Student: What surface does the binder cover? The target is a DUF7351 domain-containing protein from Haloglomus irregulare, and the binder is an 81-residue minibinder.

Target: MVYFANYPAAGLVDRSTQEAAEAGLFRCLLDQAYLMQGVCRECGGHVDATLSVCEDHDSAGGHQCGACGTRSPVWADQRCRTCGFGKRLPIELCCLGLTPVIGFLDDREINAFAPTFEEIVNLLEVHSETSVSGDPLAVTVTISGERESVSVEFDEEMNIRSIDRPTAKAVD

Starting binder: GPDPRFLIRVLLRFFREVLDILRRRDVDPADVDIDIMFYFFRNDDGRPEFSFRFNVDPPDPDVLDELREMIEEIYRDYFGR

In silico complex, binder last:
């Protein structure tokens, strides 16, 4: 299970623990929309991204990798050049800031701005897969539904090389 | 597998302690930024484990030490037995 939040401590005031946790997650997801566009949420400055790839990644059987200590083989560090605002997150979570992924979730009746913890866990641990290929480095995150998937391919600088959203075309 | 109720219990202790510290130090909650990363996983031995990392900005070493000690107590309570 993975949970991320960033907000002023004012976000804790007059909220239950559940509400505060949900608010923090909501801000994290909106922050990804900013960061994925290269825009700092704090100052508007330019955001750079770097990828960390676990070379001997093994999370088979649902455990964390012994080498990197995480389930995801790829982490992104997205950092503002000017003010230093940024996040280090698994690449699968970064993808939730992308319109095609948000649209894919909406088609499955998942509100990307107010998912339940179970919905996020299922997306990140059950329905997402990340593959890495080398020379040049390419990272592909695939989020799968019953009949559809969305795949996002990144280069080593986290530029989007392609987004593929295959759907069934053979419906009469 | 992951248990969202465990995450909520950890967050309850953390949020309460943050607000208590800010009140004692007469700090406006709007002036303090919090960053949280929580990770619940199975380690190399197949046993359940968690990592709770956080940052508070502007940094205060005494606040950070108090919060780290609380996280260590939670870890001992759930995994020391």
């Amino acid at each position: 299970m993975v949970y991320f939040a960033n907000y002023p401590a004012a976000g804790l005031v007059d909220r239950s623990t559940q509400e505060a946790a949900e608010a923090g997650l909501f801000r994290c997801l909106l922050d990804q929309a900013y960061l994925m566009q290269g825009v700092c949420r704090e100052c508007g400055g330019h955001v750079d991204a770097t990828l960390s790839v676990c070379e001997d990644h093994d999370s088979a059987g649902g455990h964390q990798c012994g080498a990197c200590g995480t389930r995801s083989p790829v982490w992104a560090d997205q950092r503002c050049r000017t003010c230093g605002f940024g996040k280090r997150l698994p690449i699968e979570l970064c993808c939730l800031g992308l319109t095609p992924v948000i649209g894919f979730l909406d088609d499955r009746e998942i509100n990307a701005f107010a998912p339940t913890f179970e919905e996020i866990v299922n997306l990140l641990e059950v329905h997402s897969e990340t593959s890495v290929s080398g020379d040049p480095l390419a990272v592909t995150v695939t989020i799968s539904g019953e009949r559809e998937s969305v795949s996002v391919e990144f280069d080593e600088e986290m530029n989007i090389r392609s987004i593929d959203r295959p759907t069934a075309k053979a419906v009469d | 597998g992951p248990d969202p109720r465990f995450l909520i219990r950890v967050l309850l202790r953390f949020f309460r302690e943050v607000l208590d510290i800010l009140r004692r130090r007469d700090v406006d909650p709007a002036d303090v930024d919090i960053d949280i990363m929580f990770y619940f996983f199975r380690n190399d031995d197949g046993r359940p484990e968690f990592s709770f990392r956080f940052n508070v900005d502007p940094p205060d070493p005494d606040v950070l030490d108090e919060l780290r000690e609380m996280i260590e107590e939670i870890y001992r309570d759930y995994f020391g037995r």

Tutor: It covers the target's N-terminal stretch and nearby helical surface. The binder's first strand pairs with the backbone between target M1 and Y7, while its first helix lies against target L12, T17, A20 and F117. All the complexes here are models, and the binding outcomes are predicted from them rather than measured.

Student: Each mutation I name is in the binder and is judged against the best design so far. How does E49→D look for binding?

Tutor: Promising: predicted binding improves, so D49 is carried forward. Neither side chain at this second-strand position steadily touches the target. The pose shifts, however: the binder's N-terminal end leaves target M1, binder P4 reaches target E125, and binder R5 forms a salt bridge with target E118. The benefit is presumably indirect.

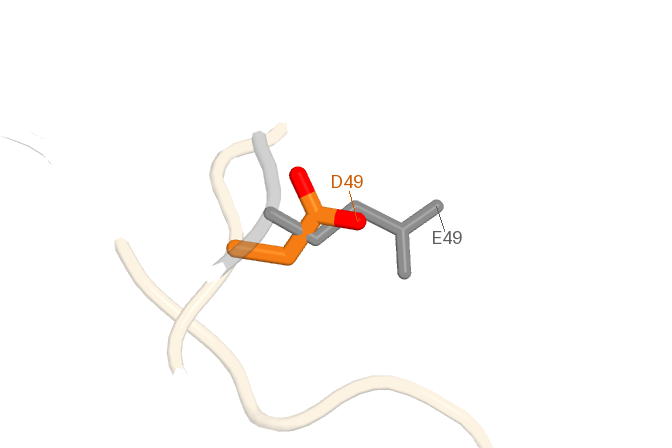
E49→D, with the old binder laid onto the new pose, the old side chain gray and the new one orange; target residues, blue in close-ups, are too distant to appear. These views use one predicted model apiece and draw its polar contacts as dashes; some don't hold up in repeat predictions, and the text doesn't count them.

Student: How does D33→I affect the thermodynamic favourability of binding?

Tutor: It is predicted to go down, so D33 stays. On the first strand, aspartate rests against target N6, and isoleucine adds target P8. Further away, the salt bridge to target E118 disappears. The local contacts don't explain the decline.

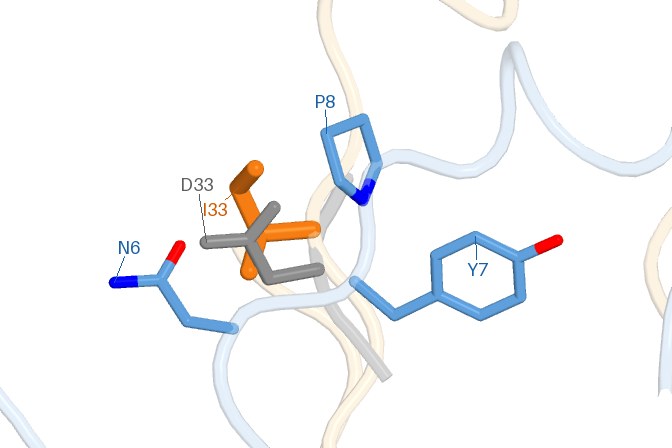
D33→I beside target N6, Y7 and P8.

Student: Is F41→G an upgrade or a downgrade?

Tutor: Neither; the models show a sideways move, and F41 stays. Its ring, late in the first strand, lies against target Q64 and R71, and glycine gives up both. That packing may be worth little, or renewed contact between the binder's N-terminal end and target M1 may compensate.

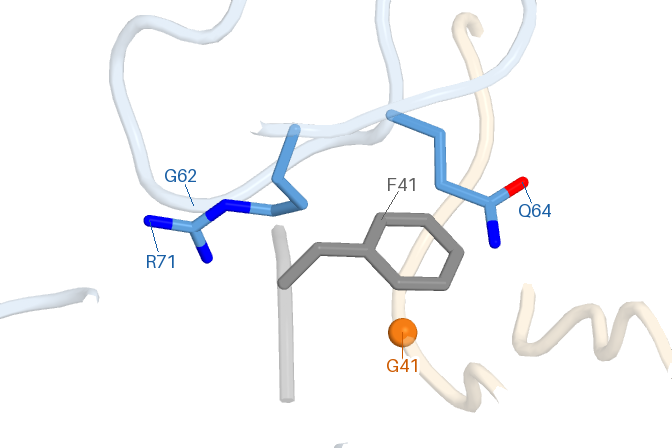
F41→G with target G62, Q64 and R71.

Student: Does R42→V lose or gain affinity?

Tutor: It loses predicted affinity and is dropped. Both first-strand residues touch target H63 and make hydrogen bonds involving backbone to target G62 and H63. Some packing is lost elsewhere, including binder F38 against target F4, but nothing at the mutated site accounts for the result.

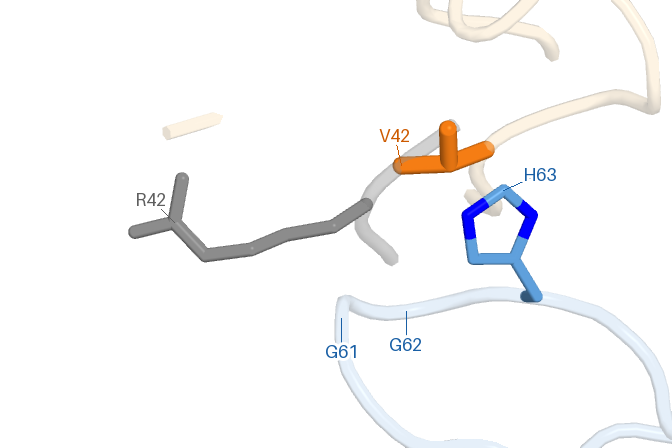
R42→V next to target G61, G62 and H63.

Student: Characterise the effect of F15→Q, R16→V and F41→R.

Tutor: Very unfavourable: predicted binding suffers badly, and the set is rejected. On the helix, binder F15 sits among target Y7, L12, A20 and A21, and binder R16 touches target T17. The mutant has no reliable placement, so its contacts are unknown. Polar glutamine in a greasy patch is a plausible culprit, though any of the three could contribute.

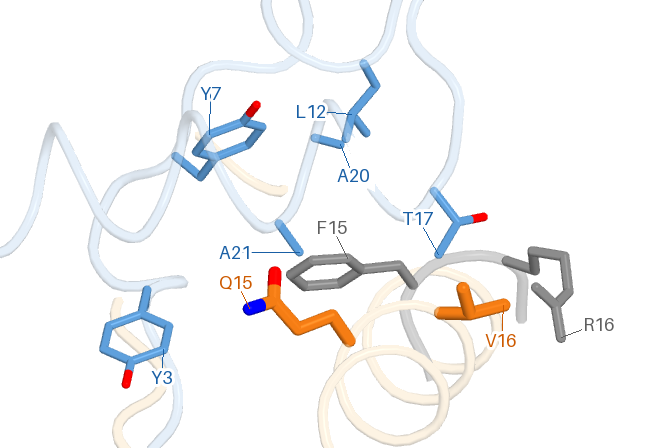
F15→Q and R16→V with target Y3, Y7, L12, T17, A20 and A21.

Student: How do P4→F, L12→S and D33→I look together?

Tutor: Good: computed binding improves, and this becomes the best design so far. Near the start of the helix, binder P4 touches target L124 and E125, whereas phenylalanine lies on target E118, V121 and N122, offering a broader nonpolar face. Binder S12 trades leucine's contacts with target Q18 and F117 for a hydrogen bond to target T17. Binder I33 touches target N6, Y7 and P8. Since D33→I alone fares worse, the helix mutations probably supply the gain, unless the new context changes its effect.

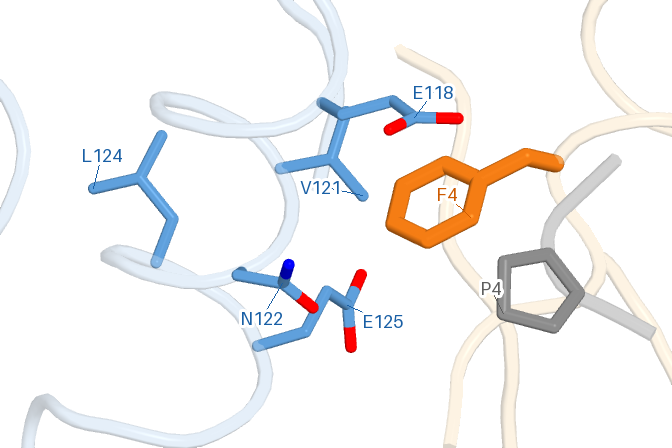
P4→F with target E118, V121, N122, L124 and E125.

Student: What happens to the favourability of binding with F15→L, I34→V and F41→Y?

Tutor: It falls steeply in the prediction, so none is kept. Binder L15 retains target L12 and A20 but swaps T17 for A21. Binder V34 keeps its backbone bond to target Y7 yet loses isoleucine's packing on Y7 and L12. Binder Y41 holds target Q64 but not R71. Shrinking two side chains around target L12 may leave that patch underfilled.

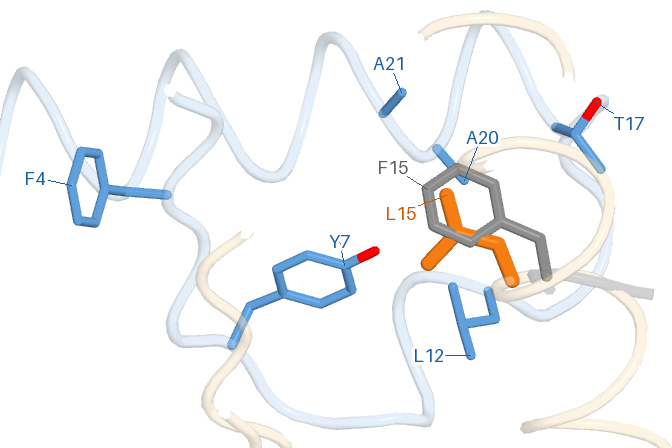
F15→L among target F4, Y7, L12, T17, A20 and A21.

Student: Is the design with I34→L, Y39→D and F40→V an upgrade or a downgrade?

Tutor: A predicted upgrade, and all three first-strand mutations are carried forward. Binder L34 keeps target L12, packs on A9 in place of Y7, and adds a backbone bond to N6. Binder D39 preserves tyrosine's hydrogen bond to target Q64 and adds a salt bridge to R71, although it sits near the like-charged target E125. Binder V40 retains a backbone-mediated bond to target R71. The charge pairing and extra backbone bond could both help, but their shares can't be separated.

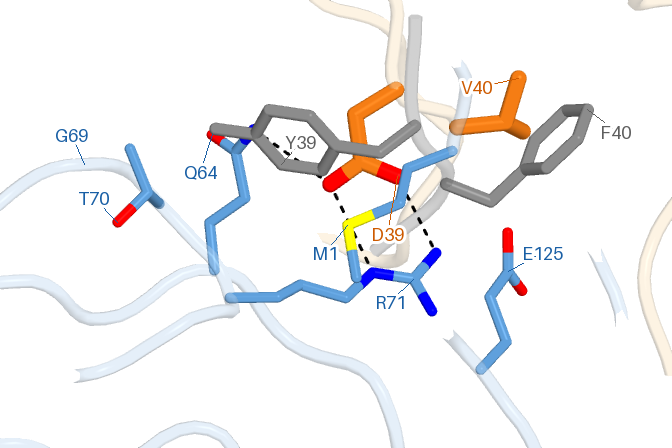
Y39→D and F40→V with target M1, Q64, G69, T70, R71 and E125.

Student: Is affinity gained or lost with I8→L, I36→M and P58→V?

Tutor: Neither, to judge by the prediction, so the best design so far stands. On the helix, binder L8 keeps target T17 and F117 while losing Q18. On the strand, binder M36 keeps its packing and backbone bond with target F4 and adds Y7. Binder loop position 58 has no lasting contact either way. These swaps at the interface preserve nonpolar character, which may be why they are tolerated.

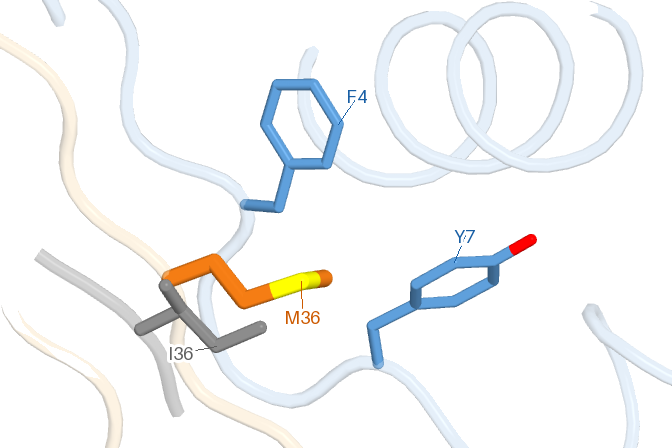
I36→M beside target F4 and Y7.

Student: Describe the effect of L11→I, A30→M and I36→R.

Tutor: Strongly unfavourable in the models, and they are discarded. Binder L11 packs from the helix onto target F4 and F117, but isoleucine touches T17 instead. Binder M30, in a loop, turns a glancing contact with target A10 into a fuller one. Binder R36 keeps the backbone bond to target F4 without packing on it. Losing both nonpolar contacts with that ring, and bringing a charge nearby, probably costs more than methionine adds.

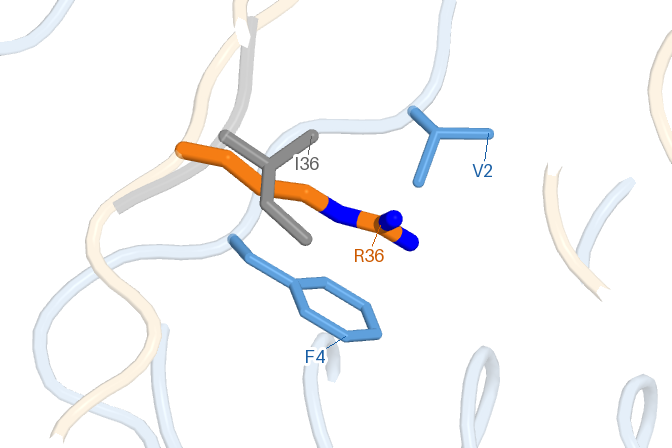
I36→R near target V2 and F4.

Student: How does binding look with P2→A, P29→E and I36→M?

Tutor: Very poor; predicted binding deteriorates sharply, so they are left out. Binder A2 loses proline's hold on target V121 and E125. Binder E29 still touches target A9, A10 and V13 but lacks the backbone bond to A9. Binder M36 packs on target V2 and F4. As methionine also appears in a neutral design, suspicion falls on removing the loop prolines, whose rigidity may hold these contacts in place.

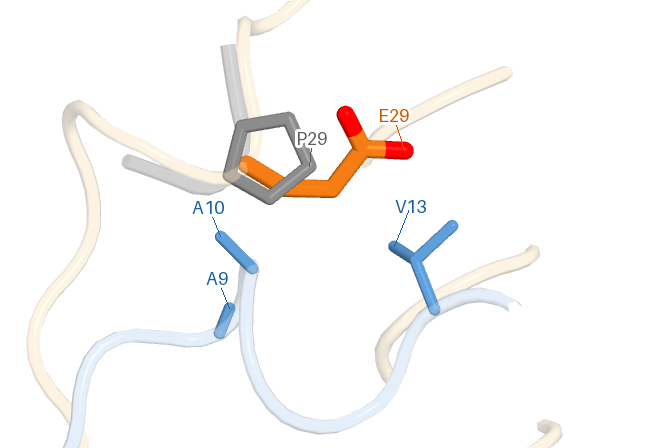
P29→E against target A9, A10 and V13.

Student: How is binding favourability affected by I8→D, I33→F and F41→L?

Tutor: It is computed to go down, and the set is passed over. Binder F33 still lies on target N6 and P8, and binder L41 on target Q64. The clearest change is binder D8, which only grazes target T17, where isoleucine covers T17, Q18 and F117. A short, charged side chain seems ill suited to covering an aromatic ring.

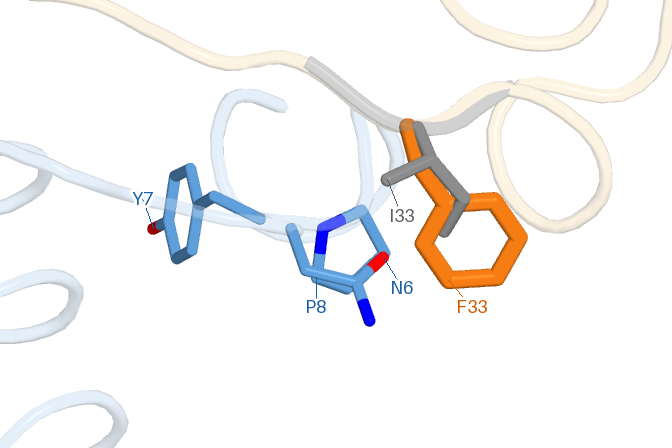
I33→F beside target N6, Y7 and P8.

Student: Do F4→Y, I8→N and L34→F make an upgrade or a downgrade?

Tutor: A downgrade in predicted binding, so none is adopted. Binder Y4 keeps target F117 and V121, loses E118 and gains a hydrogen bond to Q18. Binder N8 retains only target F117. Binder F34 adds packing on target Y7 and P8 but gives up the backbone bond to N6. That lost bond or another polar residue at binder position 8 could be responsible.

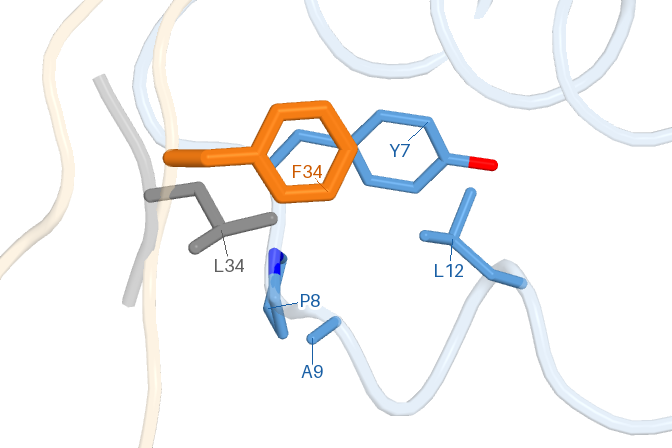
L34→F with target Y7, P8, A9 and L12.

Student: Does the design with F15→Y, V18→Q and V40→A lose or gain affinity?

Tutor: It loses a great deal of predicted affinity and is set aside. Binder Y15 keeps phenylalanine's contacts and adds target F4 and A21, while binder Q18 scarcely reaches target L12, which valine packs against from the helix. Binder A40 keeps the bond to target R71. Despite tyrosine's wider reach, putting a hydroxyl and an amide into this nonpolar patch probably carries a cost in shedding water.

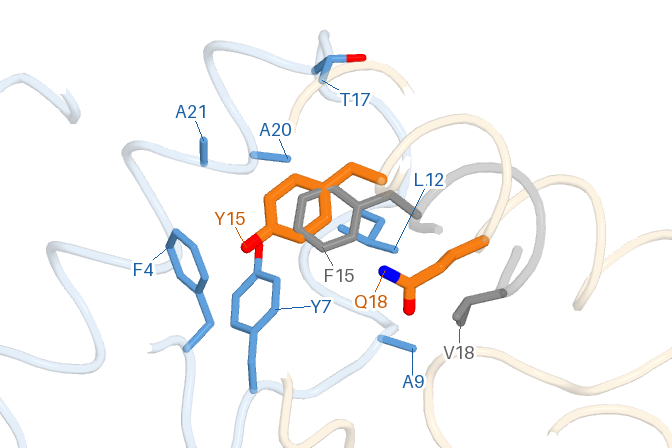
F15→Y and V18→Q with target F4, Y7, A9, L12, T17, A20 and A21.

Student: What is the effect of L11→F, F41→L and S51→H?

Tutor: Unfavourable: modelled binding suffers, and they are not retained. Binder F11 touches target F4 and F117, just as leucine does, and binder L41 adds target R71 to Q64. On the second strand, binder H51 loses serine's hydrogen bond to target Q64. That may matter, or the bulkier F11 may nudge the helix, since binder I8 loses target Q18.

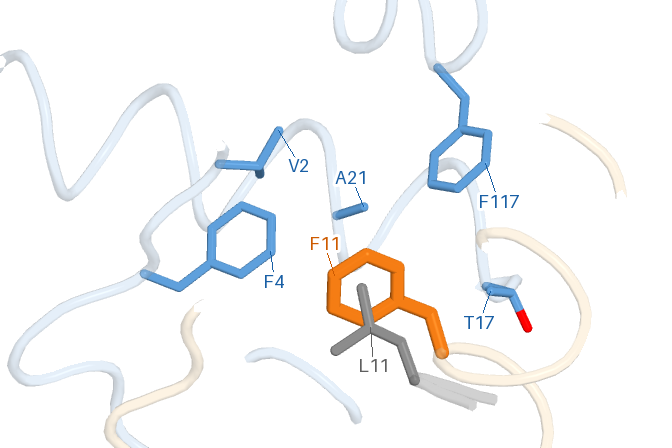
L11→F among target V2, F4, T17, A21 and F117.

Student: How do L19→Y, L22→H and M37→L look?

Tutor: Poor; binding is expected to weaken, so the best design so far holds. On the helix, binder Y19 keeps target V13 but trades L12 for A9, and binder H22 loses a faint contact with target A9. On the strand, binder L37 keeps target Y3 and W75 but misses T70, which the longer methionine reaches. Weaker coverage of target L12 is one possible cause.

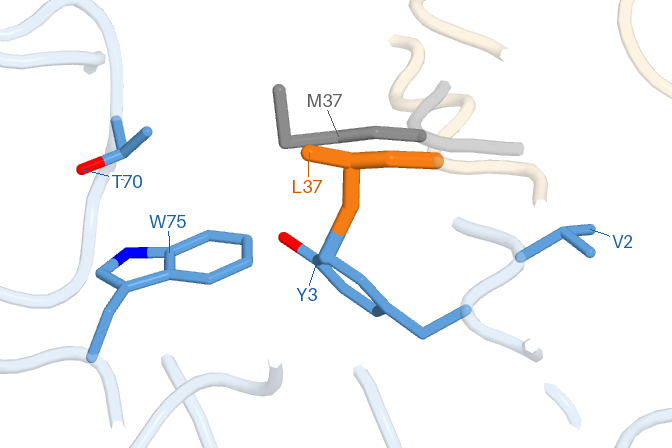
M37→L with target V2, Y3, T70 and W75.

Student: Which design is best overall, and what does this target want?

Tutor: The one carrying P4→F, L12→S, D33→I, I34→L, Y39→D, F40→V and E49→D, which is predicted to bind far better than the start, with a confidently modelled interface.

Final binder: GPDFRFLIRVLSRFFREVLDILRRRDVDPADVILDIMFDVFRNDDGRPDFSFRFNVDPPDPDVLDELREMIEEIYRDYFGR

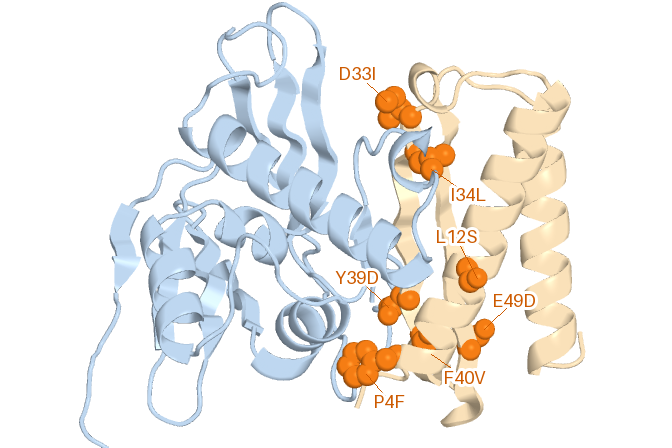
The whole final complex, with the target pale blue, the binder pale orange and side chains that differ from the start as orange spheres.

Tutor: The predictions favour a strand paired with the target's N-terminal backbone, beside a helix with a nonpolar face. Binder F4, L7, I8 and L11 cover target F117. Binder F15, V18, L19 and L34 surround target L12, and binder I36 or M36 packs on target F4. Polar groups are favoured where they have partners: binder S12 with target T17, D39 with target R71, and S51 with target Q64.

They also favour keeping binder P2, P29 and R42, and avoiding polar or charged side chains at binder positions 8, 15, 18 and 36, or smaller ones at 15 and 34. Most of these preferences come from combined mutations, so they are firmer for each patch than for any single residue.